The target is a lysozyme from Chitinibacteraceae.

Target sequence: MAKLNAKTIAATVATLSLAATMLVKPFEGKRNVTYLDPIGIPTACYGHTGPTVRVGQVNTDAQCNALLEVDLASALADVDRCTPNLATSPRAAFTSLAFNIGGAKYCASSLAKKANAGDLRGACAELSRWVYAAGKPLNGLIKRRAAERAICEQDMHRRSG

Starting minibinder: MNKEELKKEIKEYRDEKLEKAKKNIEKLGLKLSEEDYDPDLQFLHKLEETTIDLADKGIIFDEDDEEVRKEIKKQIKKVLKELK

Structure prediction before any mutation:
């Protein structure tokens, strides 16, 4: 049995912190008043949905952060299940993607297949493909995927020729 | 390792990754909101405490072992449920 040490704990803490502070919060935006999304789904805070979410409900910042934390945990669990053994930075980037597109789409993605095949730089590159909503590329998604890719690659050594 | 040493190592590693990420995102010309830079310390604090308690009990996990990874994932889910 390998040792659970400070590095293992620190990697998970850093993964969640990176995903939350550098990717999800900046790019999801926060709306304290629950609203209907474009397809009519009641949506709160950082994009949270579910049976207890009601249009017009007002959430505090603390409630929005609690919902974000639950949703991030779910996304991280999906990433860990479908692409085990990721290093901190790609783990955080892929968690942000799974948060945005959903675990089912993440797990079925060519990104996940490349990560599981050991092609991690190729997996990071696949982030750039997830820029469409309703068949059209969105500048906001393009910017978000670029930020996710930058984090995904930040600890990778430069290749020498 | 005692609890204070563990907390210090967690914080140092986290801060290293965050600082690098901030620089890389800023190089893209993207703006990071200072209001959104709220450390996720509340739920991470709980995760940290759970892991320290396990270490105090002498529980050692093999990160490369699938059963150990399942247990770690289970503990993370448990901690995050408690934040609800």
């Amino acid at each position: 049995m390998a040792k659970l040490n400070a590095k293992t704990i620190a990697a998970t803490v850093a993964t969640l912190s990176l995903a939350a502070t550098m990717l999800v919060k900046p790019f999801e935006g926060k709306r304290n008043v629950t609203y209907l999304d474009p397809i009519g789904i009641p949506t709160a805070c950082y994009g949270h949905t579910g049976p207890t979410v009601r249009v017009g409900q007002v959430n505090t910042d603390a409630q929005c952060n609690a919902l974000l934390e639950v949703d991030l945990a779910s996304a991280l669990a999906d990433v860990d299940r479908c692409t085990p053994n990721l290093a901190t930075s790609p783990r955080a980037a892929f968690t942000s993607l799974a948060f945005n597109i959903g675990g089912a789409k993440y797990c079925a993605s060519s990104l996940a297949k490349k990560a599981n095949a050991g092609d991690l730089r190729g997996a990071c590159a696949e982030l750039s493909r997830w820029v469409y909503a309703a068949g059209k590329p969105l500048n906001g998604l393009i910017k978000r995927r670029a930020a996710e890719r930058a984090i995904c690659e930040q600890d990778m050594h430069r290749r020498s020729g | 390792m005692n609890k204070e040493e563990l907390k210090k190592e967690i914080k140092e590693y986290r801060d290293e990754k965050l600082e690098k990420a901030k620089k890389n995102i800023e190089k893209l010309g993207l703006k990071l909101s200072e209001e959104d830079y709220d450390p996720d310390l509340q739920f991470l604090h709980k995760l940290e405490e759970t892991t320290i308690d396990l270490a105090d009990k002498g529980i050692i996990f093999d990160e490369d072992d699938e059963e150990v990874r399942k247990e770690i994932k289970k503990q993370i889910k448990k901690v995050l449920k408690e934040l609800k």

All structures and binding outcomes here come from computational prediction; none is measured.

## Design 1

The starting binder, our first baseline, receives Ile10→Phe and Tyr13→Asp in its first helix. Ile10 rests on target Ile9, Ala10 and Val13, while Tyr13 covers target Ala10, Ala11 and Ala14 and hydrogen-bonds to Thr88.

Predicted affinity is far lower, with no reliable binding pose. Aspartate probably suits the alanine patch poorly, though phenylalanine could also crowd its neighbors.

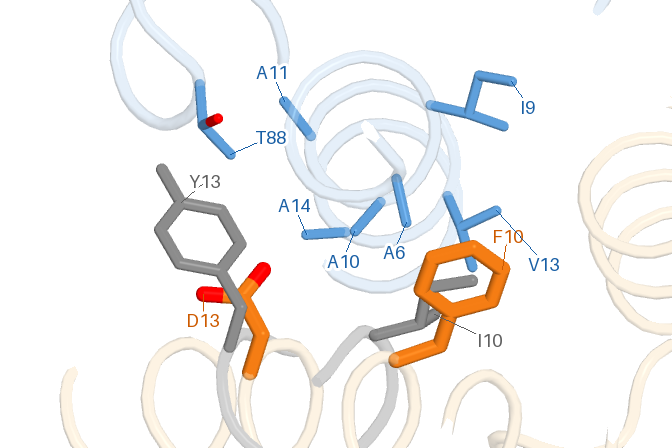
Ile10→Phe and Tyr13→Asp near target Ile9, Ala10, Val13, Ala14 and Thr88, with old side chains gray, new ones orange and target residues blue. These views use one predicted model apiece and draw its polar contacts as dashes; the discussion ignores those that don't recur across predictions.

## Design 2

Asp40→Glu lengthens a binder loop residue that only grazes target Lys25.

Predicted affinity is essentially unchanged, and the baseline stays. Glu40 finds no lasting partner, suggesting that either acid contributes little here.

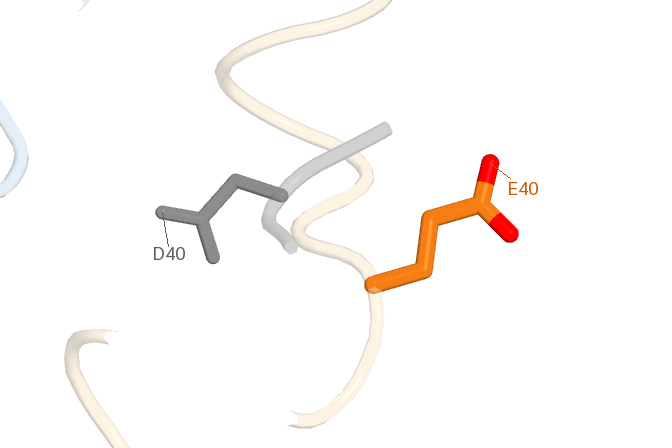
Asp40→Glu, with the old binder overlaid on the new pose and no target residue close enough to draw.

## Design 3

This design combines Tyr13→Val, Lys20→Arg and Leu30→Tyr. Tyr13 spans the target's alanine patch and Thr88, Lys20 touches target Gln154 and forms a salt bridge with Asp155, and Leu30 leans on target Lys143.

The combination is computed to be strongly unfavorable, and the binder cannot be placed with confidence. Valine lacks tyrosine's reach and hydroxyl, a plausible cause, but the other mutations may share the blame.

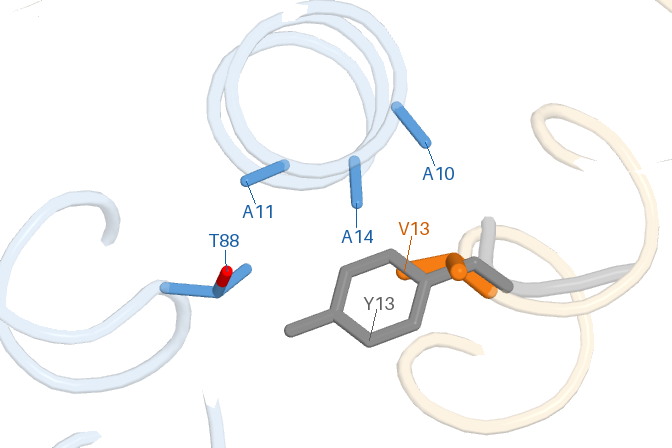
Tyr13→Val beside target Ala10, Ala11, Ala14 and Thr88.

## Design 4

The mutations are Lys17→Glu, Leu30→Lys and Val68→Gly. Lys17 touches target Leu18, makes a backbone hydrogen bond with Gln154 and pairs with Asp155. Leu30 contacts target Lys143, and Val68, in the third helix, has no regular target partner.

Together they give a predicted gain and become the baseline. Lys30 lies against target Pro26 and Phe27 and hydrogen-bonds to the Pro26 backbone. Glu17 touches target Ala14, Leu18 and Thr88 and hydrogen-bonds to Ser89 and Gln154, but sits near the like-charged Asp155. Gly68 stays off the target. The new hydrogen bonds may outweigh the repulsion, though no single mutation can be credited.

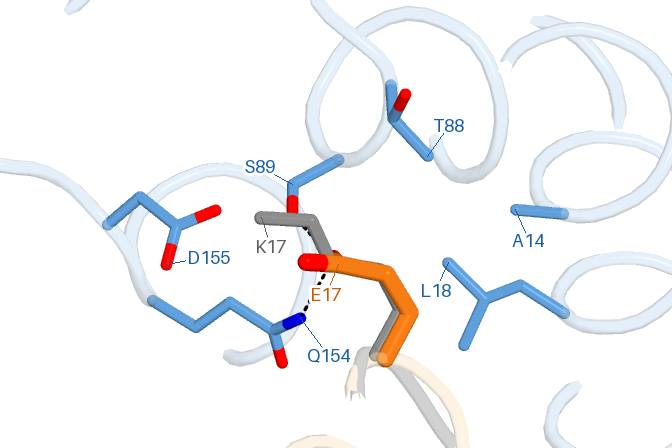
Lys17→Glu among target Leu18, Thr88, Ser89, Gln154 and Asp155.

## Design 5

Leu18→Val, Leu41→Ile and Leu83→Phe each exchange one hydrophobic side chain for another. The binder's Leu18 sits against target Ser17, Leu18 and Met22, Leu41 against Asn65 and Glu69, and Leu83 against Glu69 and Val70.

The set is predicted to destabilize the complex severely, leaving no dependable pose. Shape may matter as much as hydrophobicity at one or more of these sites.

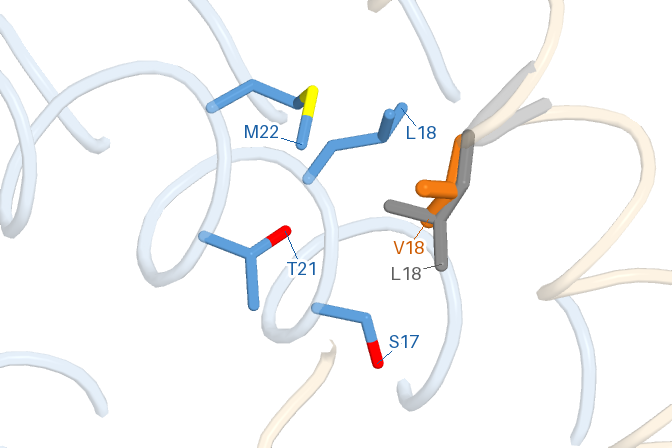
Leu18→Val beside target Ser17, Leu18, Thr21 and Met22.

## Design 6

Lys22→Met removes a charge from the binder's first helix, where the lysine lies against target Met22.

A large predicted loss follows, with no convincing pose. Methionine should suit a hydrophobic neighbor, so the contact does not explain this result.

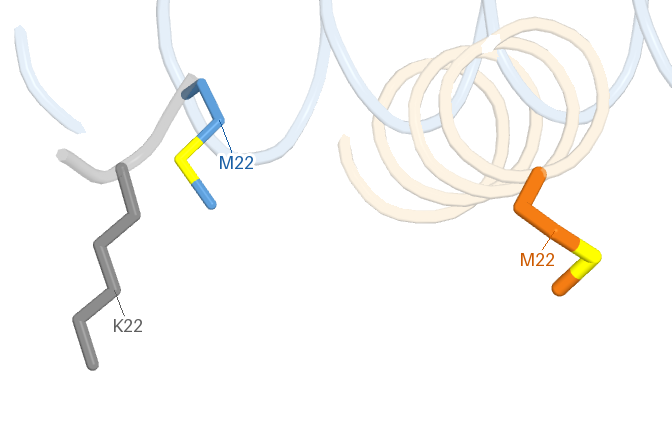
Lys22→Met near target Met22, with the variant overlaid on the earlier pose.

## Design 7

Asp38→Gln alters a binder loop residue that lightly brushes target Thr21 and Lys25.

Predicted affinity is much lower, and the binder's placement becomes uncertain. Asp38 forms a salt bridge with target Lys25 in the starting design, so its charge may matter, but the baseline's faint contacts hardly account for the drop.

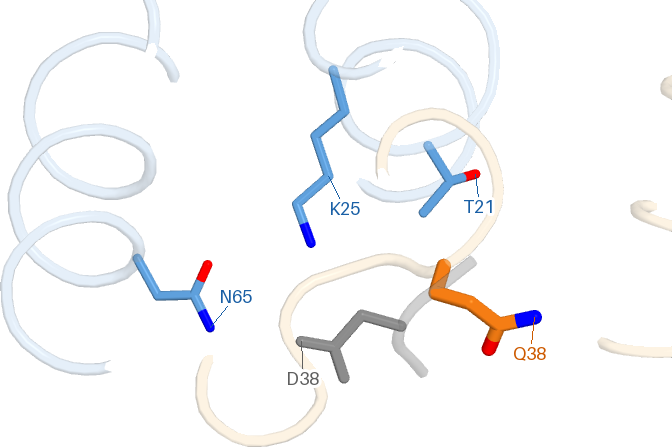
Asp38→Gln near target Thr21, Lys25 and Asn65, with the variant overlaid on the earlier pose.

## Design 8

Next come Tyr13→Met, Arg14→His and Gln42→Lys. Tyr13 covers the target's alanines and Thr88, Arg14 runs along target Val13, Ala14 and Ser17, and Gln42 makes a backbone hydrogen bond with target Glu69.

These mutations are computed to be highly unfavorable, and no clear pose emerges. Methionine lacks tyrosine's ring and hydroxyl, and histidine lacks arginine's length, but their effects cannot be separated from that of Lys42.

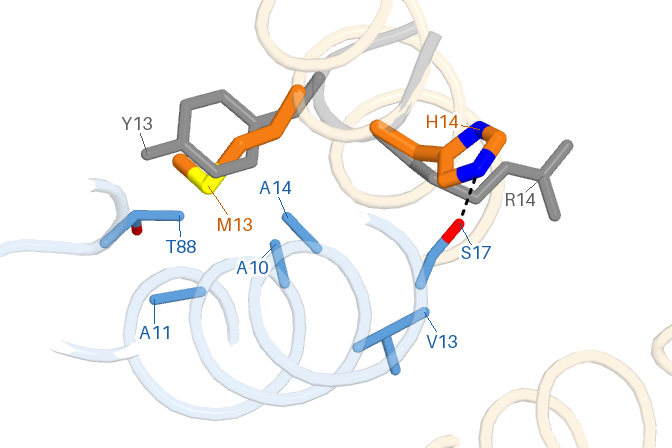
Tyr13→Met and Arg14→His beside target Ala10, Val13, Ala14, Ser17 and Thr88.

## Design 9

Leu28→Ala trims a first-helix side chain that rests on target Ala146 and Ala147.

The predicted loss is large. Ala28 no longer keeps hold of the target, and more distant contacts disappear, including binder Glu63's hydrogen bond to target Thr8. Because the target's alanines are so short, the binder probably has to supply the bulk here.

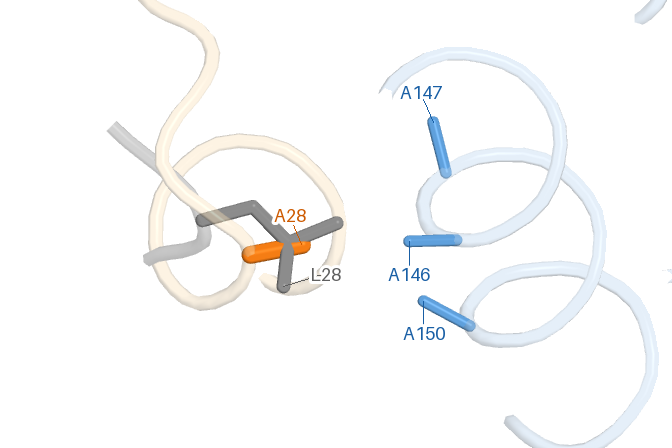
Leu28→Ala opposite target Ala146, Ala147 and Ala150.

## Design 10

Tyr13→Ser is paired with Asp36→Asn. Tyr13 lies over the target's alanine patch and bonds to Thr88, while Asp36 sits against target Lys25 and Pro26.

The pair is predicted to destabilize the complex sharply, without a trustworthy pose. Serine keeps a hydroxyl but is probably too short to cover the patch. Removing a negative charge beside target Lys25 may also hurt.

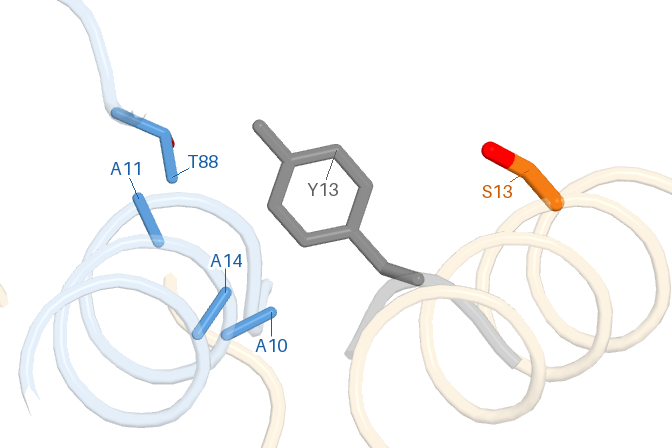
Tyr13→Ser near target Ala10, Ala11, Ala14 and Thr88, with the variant overlaid on the earlier pose.

## Design 11

This design carries Tyr13→Arg, Asp36→Glu and Ile72→Gln. Tyr13 and Asp36 have the partners just described, and Ile72, in the third helix, nestles against target Thr8 and Ile9.

Predicted affinity is lower, and the binder shifts position. Arg13 still touches target Ala10 and Ala11 and hydrogen-bonds to Thr88, but loses Ala14. Glu36 only skims target Thr21 and Pro26, and Gln72 has no stable contact. Arginine's long chain may partly mimic tyrosine, while packing appears to thin at all three sites.

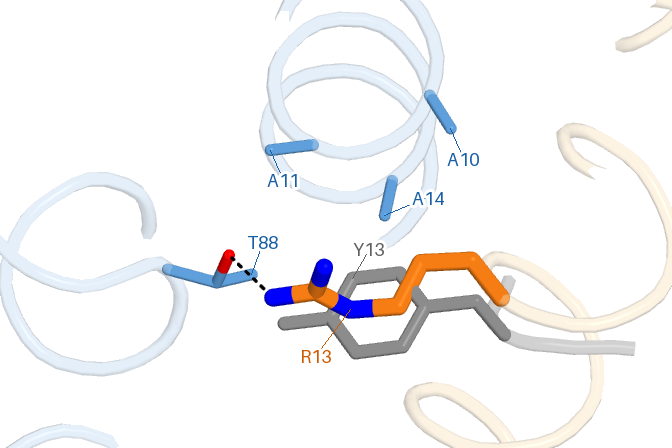
Tyr13→Arg beside target Ala10, Ala11, Ala14 and Thr88.

## Design 12

Ala21→Ile enlarges a first-helix residue that sits against target Met22 and Ile151.

The mutation is computed to be very unfavorable, and no credible pose remains. The helix likely approaches the target too closely here to fit a branched side chain.

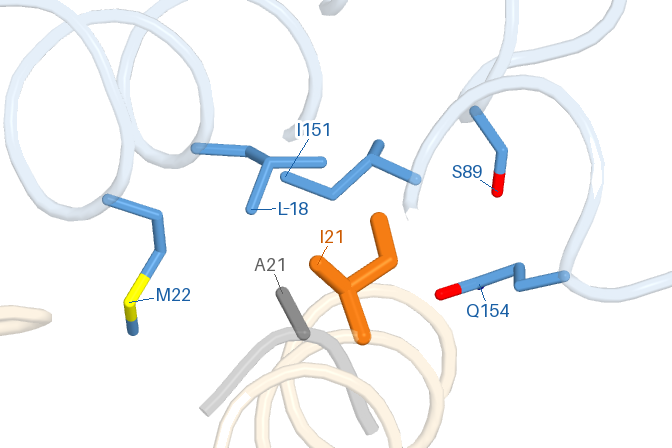
Ala21→Ile among target Leu18, Met22, Ile151 and Gln154.

## Design 13

Tyr13→Trp is the sole mutation, replacing the ring that covers target Ala10, Ala11 and Ala14 and hydrogen-bonds to Thr88.

Predicted affinity is far lower, with no settled pose. Aromatic character alone seems insufficient: tryptophan is wider and places its hydrogen-bond donor differently. A need for both tyrosine's shape and its polar tip would fit every substitution so far.

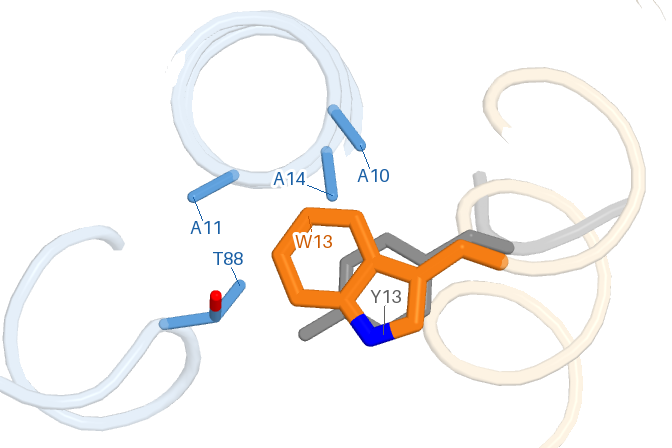
Tyr13→Trp beside target Ala10, Ala11, Ala14 and Thr88.

## Design 14

Leu41→Ile now appears alone, in the binder loop that touches target Asn65 and Glu69.

It brings a large predicted loss. Ile41 makes no persistent target contact, and binder Lys30 lets go of target Pro26 and Phe27. Branching nearer the backbone may reshape the loop, and this mutation could be enough to explain design 5.

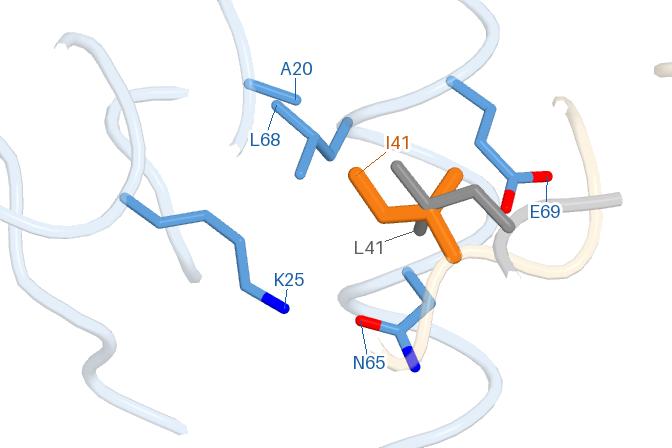
Leu41→Ile near target Lys25, Asn65, Leu68 and Glu69.

## Design 15

The mutations are Tyr37→Leu and Gln42→Arg. Tyr37, in a loop, scarcely reaches target Thr21, while Gln42, in the second helix, makes a backbone hydrogen bond with target Glu69.

They are predicted to stabilize the complex and form the new baseline. Leu37 settles against target Met22, and Arg42 keeps the backbone bond. Binder Ile25 trades target Met22 for Ala147. Better hydrophobic packing or a positive charge near Glu69 could be responsible, though Arg42 shows no salt bridge.

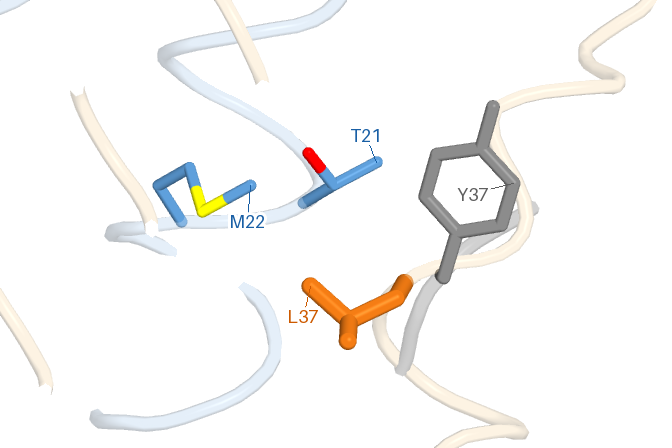
Tyr37→Leu beside target Thr21 and Met22.

## Design 16

Thr51→Ala shrinks a second-helix residue that contacts target Ile9.

Predicted affinity is higher, so Ala51 joins the baseline. It still touches target Ile9, and binder Ile59 gains a backbone hydrogen bond with target Asn5, although binder Glu63 loses its contacts with Asn5 and the Lys7 backbone. Alanine favors helices and removes a hydroxyl from beside a hydrophobic residue; either could help.

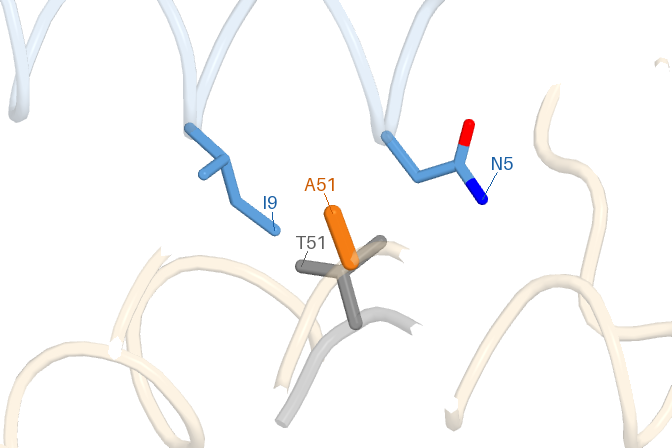
Thr51→Ala near target Asn5 and Ile9.

## Design 17

Glu17→Lys restores the starting residue. Glu17 touches target Ala14, Leu18 and Thr88, hydrogen-bonds to Ser89 and lies close to Asp155.

The reversal is computed to be favorable and is carried forward. Lys17 contacts target Leu18 and Thr88, makes a backbone hydrogen bond with Gln154 and forms a salt bridge with Asp155. Turning repulsion into attraction is the likely reason, which suggests that design 4 owed its predicted gain to its other mutations.

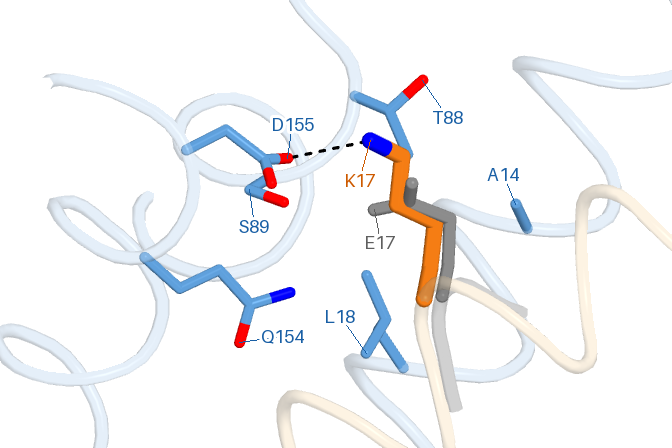
Glu17→Lys among target Leu18, Thr88, Ser89, Gln154 and Asp155.

## Design 18

Glu63→Gln neutralizes a binder loop residue. In this baseline, Glu63 touches target Asn5 and Lys7 and hydrogen-bonds to Thr8 and to the backbone of Ala6, Lys7 and Thr8.

Predicted affinity is much lower. Gln63 abandons these partners and hydrogen-bonds to target Arg91 instead. Glutamate probably caps the start of the target helix, whose exposed backbone NH groups suit a carboxylate better than a neutral amide.

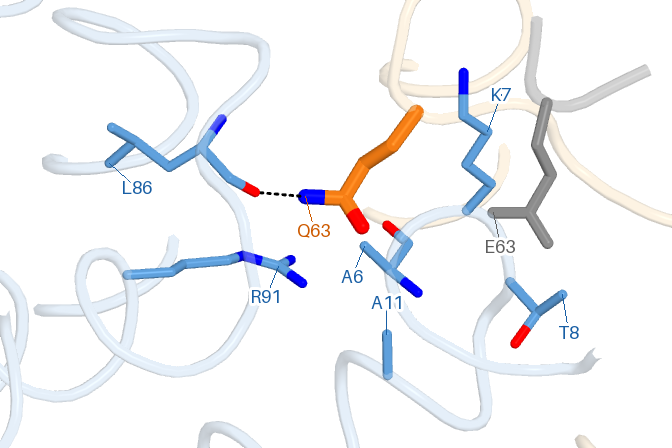
Glu63→Gln near target Ala6, Lys7, Thr8 and Arg91, with the old binder overlaid on the new pose.

## What the predictions favor

Design 17 is the best overall, with far higher predicted affinity than the start and a confidently modelled interface. It carries Leu30→Lys, Tyr37→Leu, Gln42→Arg, Thr51→Ala and Val68→Gly.

Final sequence: MNKEELKKEIKEYRDEKLEKAKKNIEKLGKKLSEEDLDPDLRFLHKLEETAIDLADKGIIFDEDDEEGRKEIKKQIKKVLKELK

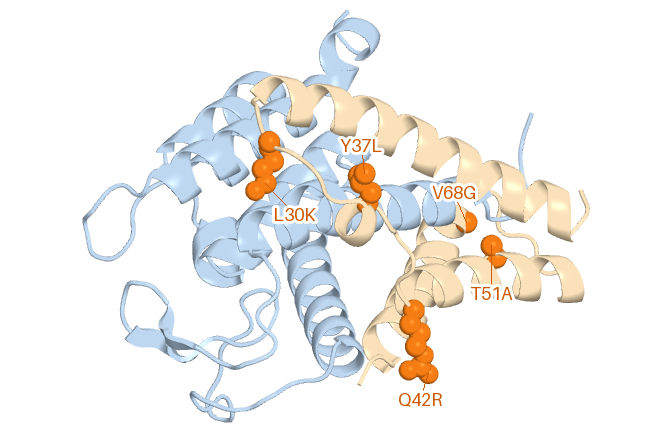
The final complex, with the target pale blue, the binder pale orange and side chains that differ from the start as orange spheres.

The predictions favor hydrophobic side chains of the right size along the target's helices. On the binder, that means Tyr13 across the target's alanine patch with its hydroxyl at Thr88, Leu28 reaching target Ala146 and Ala147, and Leu41 against target Asn65 and Glu69. Small residues suit position 21, facing target Met22 and Ile151, and position 51, facing target Ile9.

Charge is favored at specific sites: binder Lys17 beside target Asp155, and Glu63 at the start of the target helix around Ala6 to Thr8. Binder Lys30, Leu37, Arg42 and Gly68 are reasonable to keep, though each arrives with other mutations.

The predictions argue against replacing Tyr13, enlarging Ala21, shortening Leu28, swapping Leu41 for isoleucine or placing an acid beside target Asp155. They also disfavor removing the binder's charge at Glu63 or, for less clear reasons, at Lys22 and Asp38.